Scientist: The target is a putative poxvirus topoisomerase I, possibly a single domain of it.

Target sequence: MSSFDVDKNYTALKAKILEAFTDPGSTGKEHLADLLAYMLCDFEIPQGDVLQYATRQVLEIENNNIDTIEAQKLEIKTLKRKYEKSKRALTKKSDVVTSLEDQNEGLEKTIKRVKRDNKKLSAKNKELKSQAELALF

Starting minibinder: SSPLSEREILRVLRELRRVLREENPGLSREDIRNLLQIIVTGIILARRSPPGSPRGRELRRAMARFLRDNYGPPVARLFLRYASA

Predicted starting complex, target first:
């Protein structure tokens, strides 16, 4: 049973905690690190268990973030495929619409010509009827 | 108070990370990770302290002040909520 490690454990714990304060702009970290190190040394369970437990939990969150990023990448890939499929389908339908519009334009021109020809024939028939009736007189 | 279960700690960490990012958009991923380690250590120590313990009160006060002054009142409020439950 050696007490020589108490001050050494406290000093090492405080140093390790201070290393975790990586934000250079923060203030007040010395007092907080001192208090955390002191309480870790005085805690009923081994000090390393508490710090190790907290470290494991933070690492688990980082691993879940990696899994989330991978799931998001897969979703983006799937959405890209769906978008390209929809884009191709839209182009195909647009081509069909263009073809049908051209066909309708052609049919409209044909209808106009047939109507004009019918009007001419109707007028000619009326003229011939008139000529036939005058010949009786 | 009771030790936090693994699920409770993960929920606490996710919420703390979200609020840290919202209040401090300039913090790097490394800074947030290291801050989360510090904050969770504080929560665990505070919850394992006996009720009414002067040391537990000092920890809650010192951590809350540190978080409020450096990272914003919402971060400090979350710490206190979890350290007290």

Colleague: Every structure here, and every gain, loss or tie, is computed rather than measured.

Scientist: The first trial edits binder Leu10 to Phe and Leu59 to Tyr. Does that favour binding or disfavour it?

Colleague: It is predicted to disfavour it, so the starting design remains the incumbent. Binder Leu10, in helix 1, rests against target Glu60, and binder Leu59, in helix 3, against target Leu35 and Met39. The aromatic rings may be too bulky, but the variant has no reliable placement, and neither edit can be singled out.

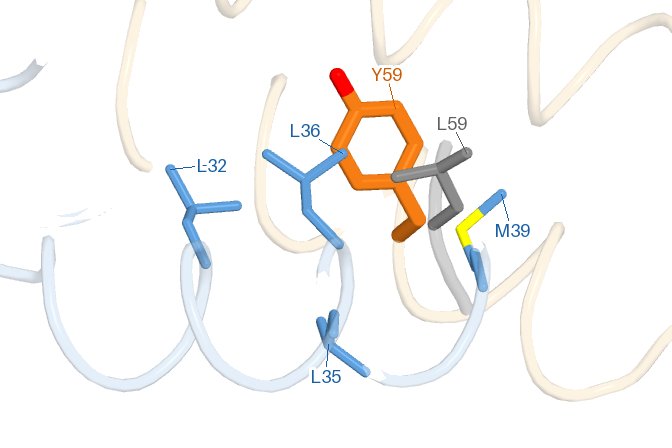
Binder Leu59 to Tyr, with the old side chain gray, the new one orange, and target Leu32, Leu35, Leu36 and Met39 blue. These views use one predicted model apiece and draw its polar contacts as dashes; a bond that most other predictions lack is treated as absent in the text.

Scientist: Say whether binder Arg17 to Asn raises binding.

Colleague: It doesn't; predicted binding is flat, and the edit is dropped. This helix 1 arginine only grazes target Ile61 and Asn65, and asparagine still brushes the latter, so little seems to be at stake.

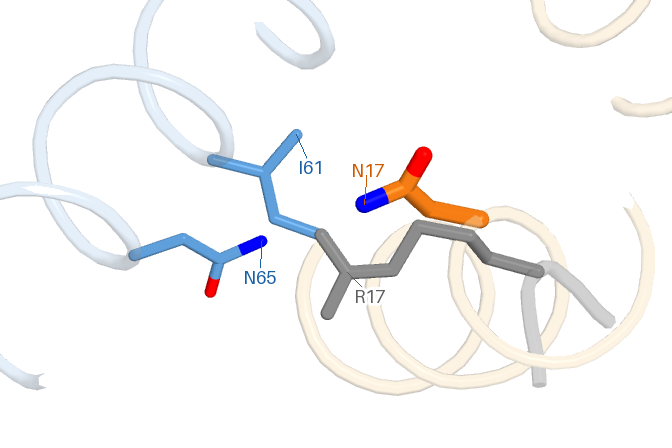
Binder Arg17 to Asn beside target Ile61 and Asn65.

Scientist: Is the variant with binder Leu59 to His and Asn70 to Thr worse at binding than the incumbent?

Colleague: Yes, far worse in the prediction. Histidine puts a polar ring where leucine meets target Leu35 and Met39. Further along helix 3, Asn70 touches target Ser26 and hydrogen-bonds to the backbone of target Thr27, which threonine may not reach. Either could hurt, but the new contacts are too uncertain to tell.

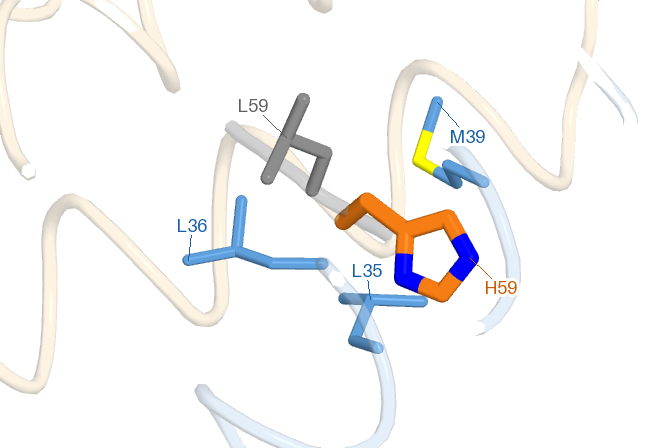
Binder Leu59 to His, laid onto the incumbent's pose, near target Leu35, Leu36 and Met39.

Scientist: Do binder Ile38 to Trp, Ile44 to Asn and Ala62 to Leu favour binding or disfavour it?

Colleague: They disfavour it, as modelled. In helix 2, Ile38 lies against target Ala20 and Phe21, and binder Ile44 against target Val50 and Tyr53. Binder Ala62 skims target His31, Leu32 and Leu35. No dependable arrangement emerges, so crowding by the larger residues and lost hydrophobic contact at position 44 are only possibilities.

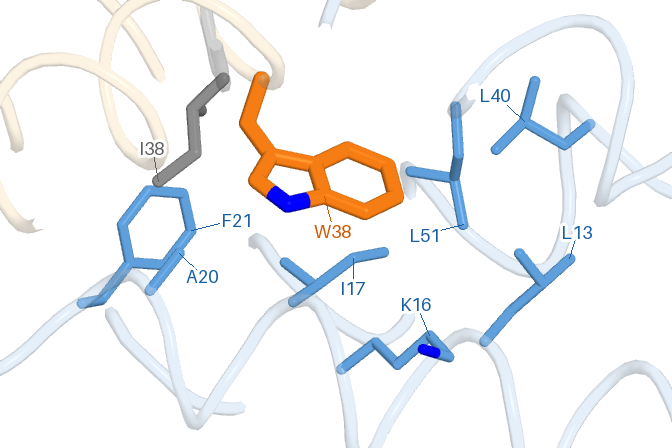
Binder Ile38 to Trp among target residues including Ile17, Ala20 and Phe21.

Scientist: Say whether binder Ile38 to Leu with Arg48 to Leu raises binding.

Colleague: It does in the prediction, and both edits enter the incumbent. Binder Leu38 keeps contact with target Phe21, though not Ala20. At position 48, also in helix 2, leucine meets target Phe43 and Ile45 just as arginine does. An uncharged side chain plausibly suits that greasy patch better, but either edit could carry the gain.

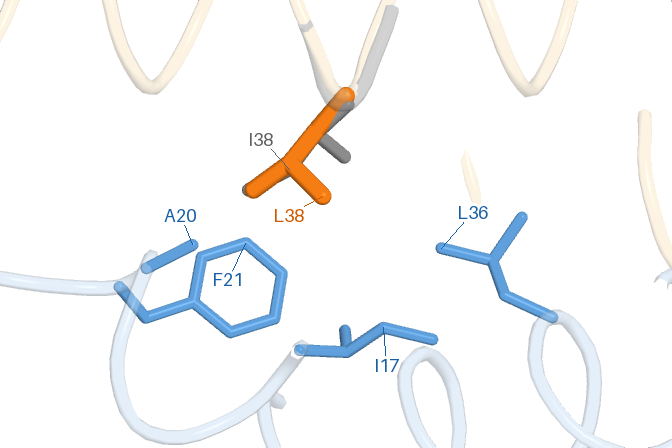
Binder Ile38 to Leu with target Ile17, Ala20, Phe21 and Leu36.

Scientist: Is the binder with Leu13 to Ile worse than the incumbent?

Colleague: Yes, its computed binding is worse. Either side chain reaches from helix 1 to target Gln57, Val58 and Ile61, and binder Leu10 even gains contact with target Gln57. The contacts don't explain the loss.

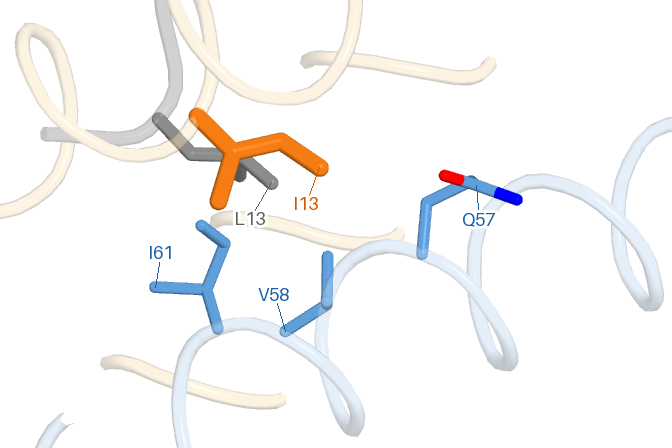
Binder Leu13 to Ile facing target Gln57, Val58 and Ile61.

Scientist: Do binder Arg29 to Lys, Leu36 to Asn and Phe66 to Tyr favour binding or disfavour it?

Colleague: They are predicted to disfavour it strongly. Binder position 29 has no lasting contact either way, while position 36 loses target Val58. In helix 3, Phe66 lies along the target's loop around Ser26 and against its Lys29 and Leu32. Tyrosine adds hydrogen bonds to target Asp23 and the Gly25 backbone, but elsewhere binder Arg33 loses its salt bridge to target Glu62. The new bonds may not repay such losses, though no single edit can be blamed.

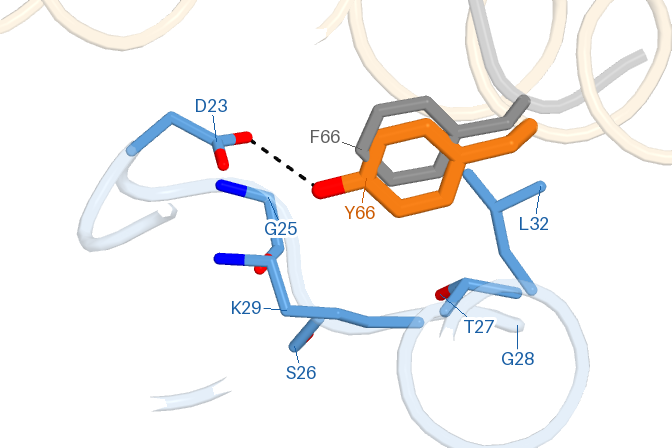
Binder Phe66 to Tyr near target Asp23, Gly25, Thr27, Lys29 and Leu32.

Scientist: Say whether binder Asp31 to Thr raises binding.

Colleague: It doesn't; it lowers predicted binding. This helix 2 position keeps its hydrogen bond to target Thr22 and now touches target Asp23. Removing a negative charge near another looks helpful, so the local contacts don't explain the result. Farther away, binder Leu48 loses target Ile45, which might contribute.

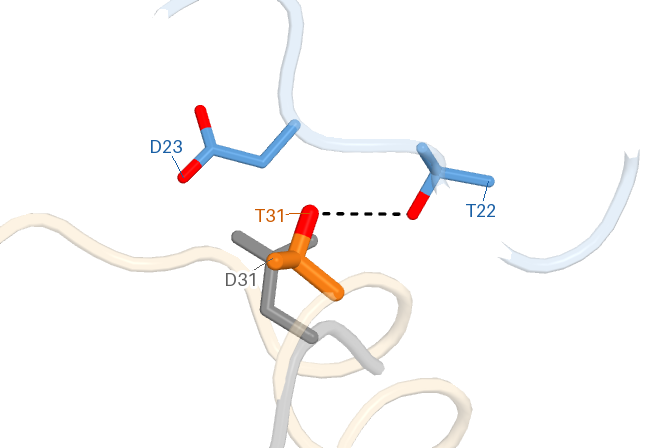
Binder Asp31 to Thr beside target Thr22 and Asp23.

Scientist: Is the binder with Glu6 to Asp worse than the incumbent?

Colleague: No, it is predicted to bind better, and it becomes the incumbent. The helix 1 glutamate hardly reaches target Gln57, whereas aspartate hydrogen-bonds to target Tyr53. The charge is unchanged, so the shorter side chain probably places it better. Binder Leu10 also gains target Gln57, and binder Arg17 gains target Ile61.

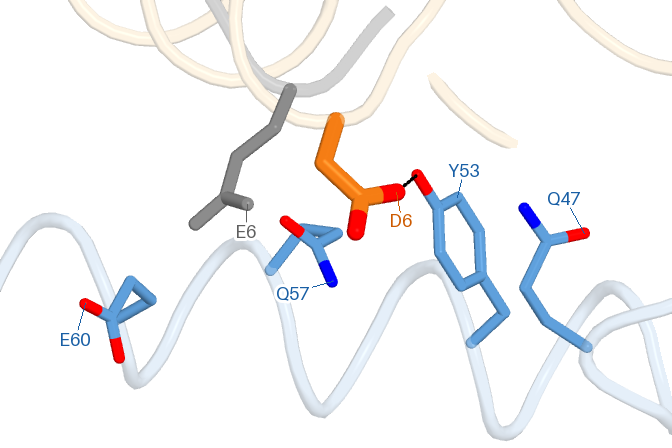
Binder Glu6 to Asp with target Gln47, Tyr53, Gln57 and Glu60.

Scientist: Do binder Leu13 to Glu, Arg33 to Tyr and Asn70 to Asp favour binding or disfavour it?

Colleague: They disfavour it heavily, as computed. Glutamate brings a charge to where leucine meets target Val58 and Ile61. Tyrosine cannot replace the helix 2 arginine's salt bridge to target Glu62, and aspartate lacks the amide that bonds to the backbone of target Thr27. All are plausible costs, but the variant cannot be placed with confidence.

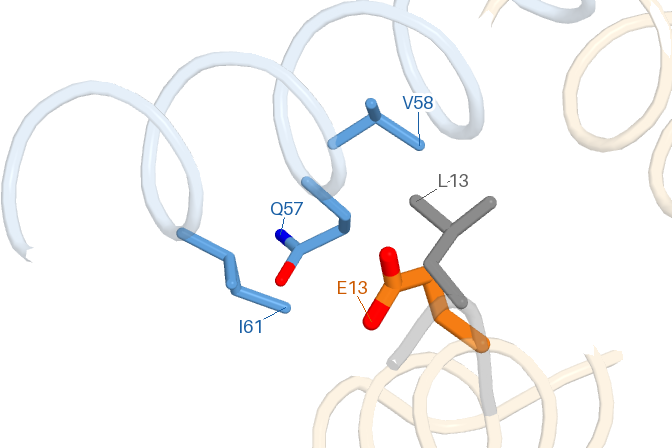
Binder Leu13 to Glu facing target Gln57, Val58 and Ile61.

Scientist: Say whether binder Glu58 to Leu, Leu59 to Arg and Ala62 to Ile raise binding.

Colleague: They don't; predicted binding falls sharply. These helix 3 edits remove the glutamate that hydrogen-bonds to target His31, put a charge where leucine meets target Met39, and enlarge an alanine close to target Leu32 and Leu35. Without a trustworthy structure, their effects remain guesses.

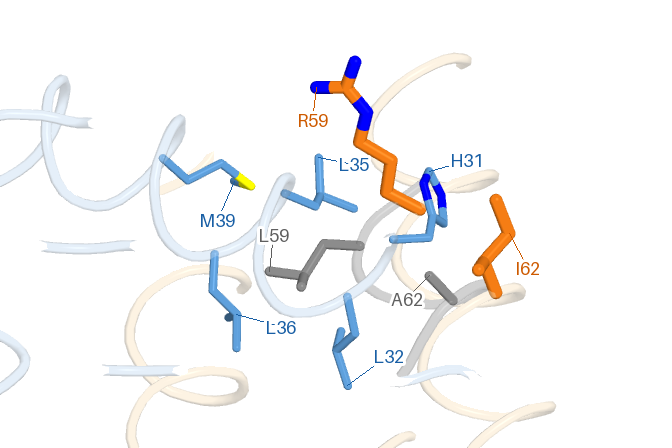
Binder Leu59 to Arg and Ala62 to Ile, laid onto the incumbent's pose, near target His31, Leu32, Leu35 and Met39.

Scientist: Is the variant with binder Leu13 to Ile, Gln37 to Ile and Ser53 to Tyr worse than the incumbent?

Colleague: No, its modelled binding is better, and all three edits are carried forward. In helix 2, Ile37 keeps glutamine's contacts with target Thr55 and Val58 and adds target Phe21. In a binder loop, Ser53 has no stable partner, but tyrosine lies against target Met39 and Phe43 and hydrogen-bonds to target Asp42. Binder Ile13 keeps the same partners and is unfavourable alone in the earlier trial, so the gain probably comes from one or both of the others.

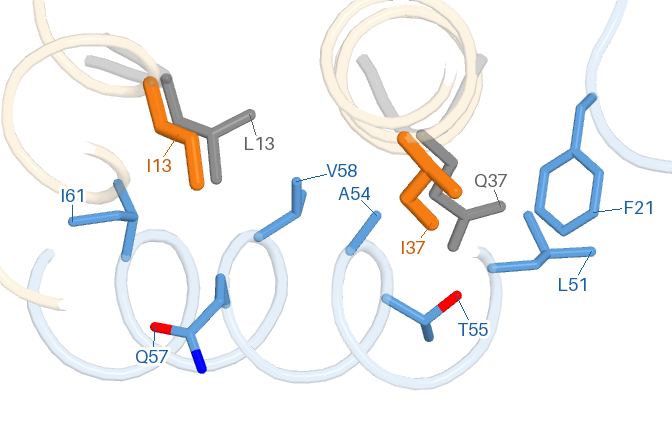
Binder Gln37 to Ile and Leu13 to Ile with target Phe21, Thr55, Gln57, Val58 and Ile61.

Scientist: Does binder Leu36 to Ala favour binding or disfavour it?

Colleague: Neither, it seems from the prediction, so leucine stays. Alanine still reaches target Val58 from helix 2, while contacts around target Phe21 reshuffle. A large side chain appears unnecessary here.

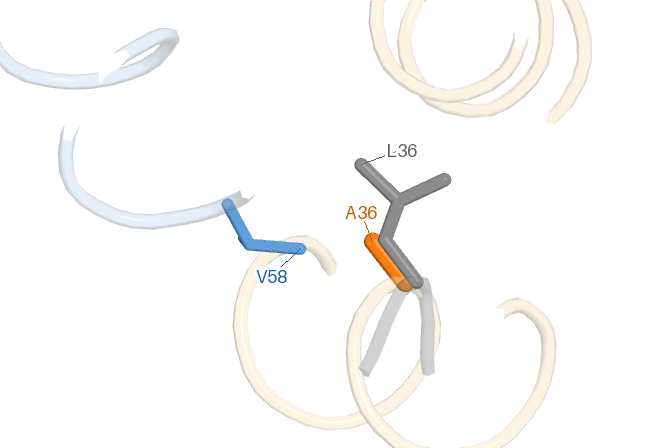
Binder Leu36 to Ala beside target Val58.

Scientist: Say whether binder Leu48 to Met raises binding.

Colleague: It doesn't; computed binding is about level, and the incumbent stands. Both side chains cover target Phe43 and Ile45, suggesting that this patch accepts either hydrophobic shape.

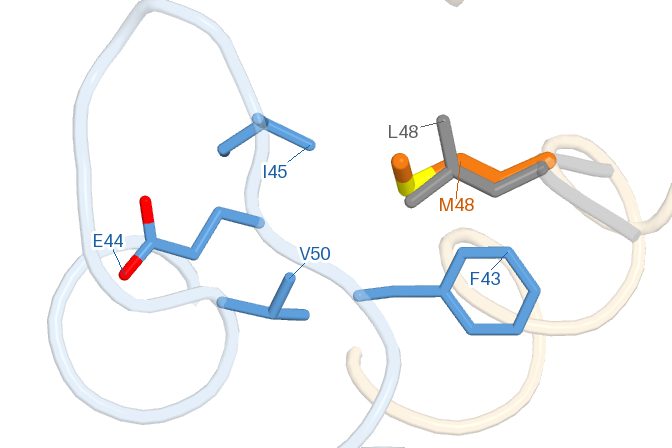
Binder Leu48 to Met with target Phe43, Glu44, Ile45 and Val50.

Scientist: Is the binder with Leu59 to Arg alone worse than the incumbent?

Colleague: Yes, it is predicted to bind far worse. Leucine nestles against target Leu36 and Met39. Arginine instead meets target Tyr38 and Met39 and forms a salt bridge with target Asp42. The binder shifts, and its helix 2 loses contacts with target Phe21, Met39 and Leu40. The salt bridge apparently cannot make up for the disturbed hydrophobic packing.

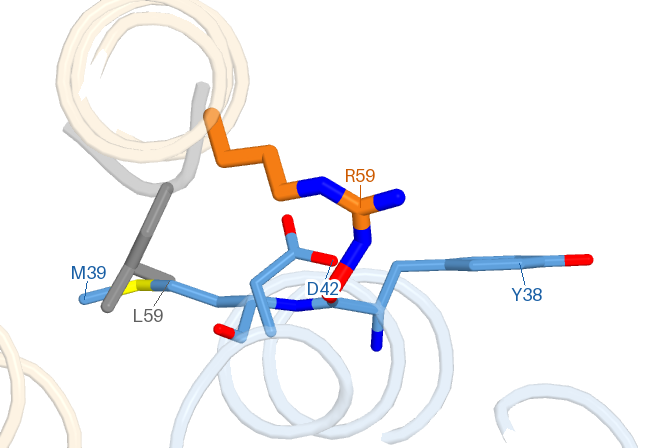
Binder Leu59 to Arg, with the old binder laid onto the new pose, near target Tyr38, Met39 and Asp42.

Scientist: Do binder Tyr53 to Leu and Arg55 to Tyr favour binding or disfavour it?

Colleague: They are expected to disfavour it, and neither is kept. Leucine gives up the loop tyrosine's hold on target Met39, Asp42 and Phe43. In helix 3, Tyr55 retains target Tyr38 and Met39 but loses target Leu35. Binder Leu45 and Leu48 also let go of target Phe43. Uncovering that patch may explain the decline, though the edits aren't separated.

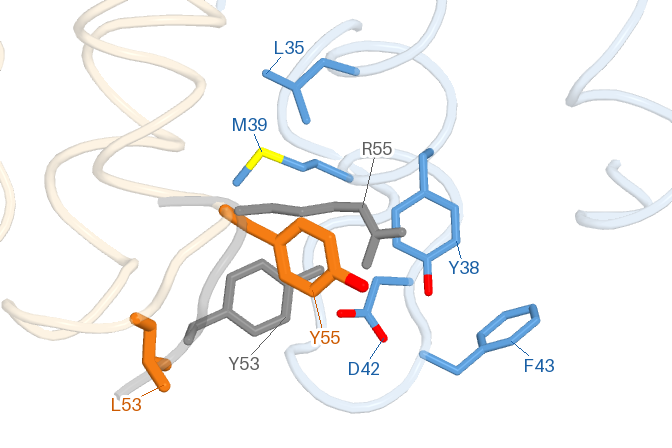
Binder Arg55 to Tyr and Tyr53 to Leu with target Leu35, Tyr38, Met39, Asp42 and Phe43.

Scientist: Which design is best overall?

Colleague: The incumbent carrying Glu6 to Asp, Leu13 to Ile, Gln37 to Ile, Ile38 to Leu, Arg48 to Leu and Ser53 to Tyr. It is predicted to bind far better than the start, with a confidently modelled interface.

Final sequence: SSPLSDREILRVIRELRRVLREENPGLSREDIRNLLILIVTGIILARLSPPGYPRGRELRRAMARFLRDNYGPPVARLFLRYASA

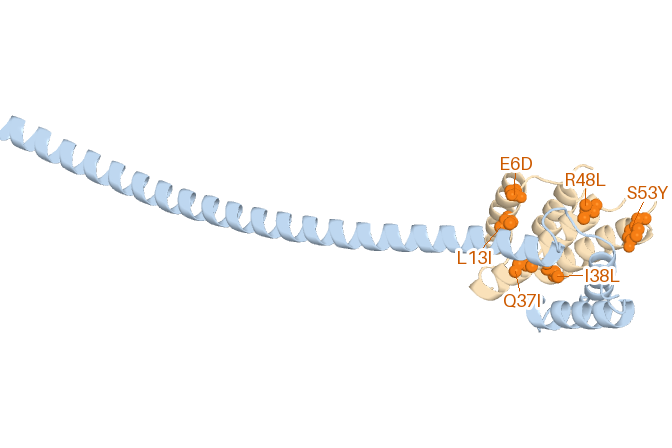
The final complex, with the target pale blue, the binder pale orange, and side chains that differ from the start as orange spheres.

Scientist: What does this target want from a binder?

Colleague: The predictions favour a broad hydrophobic face. Aliphatic residues at binder positions 37 and 38 cover target Phe21, one at 13 meets target Val58 and Ile61, and leucine at 59 sits against target Met39. Leucine or methionine at binder position 48 covers target Phe43 and Ile45, with the binder's Tyr53 alongside, offering both a ring and a hydrogen bond. The gains at 37, 38, 48 and 53 come from combined edits, so their individual value is inferred.

Around that face, they favour well-placed polar groups, most clearly binder Asp6 bonding to target Tyr53. The best design also keeps binder Arg33 paired with target Glu62, and binder Phe66 and Asn70 against the target loop around Ser26.

They disfavour arginine at binder position 59, and every variant replacing that leucine fares worse. Threonine at 31 also loses, as does isoleucine at 13 on its own, despite its place in the final design. Polar replacements at 13, 36 and 44 are suspect, though seen only in combinations. A new hydrogen bond or salt bridge is no assurance of better predicted binding when packing is lost along with it.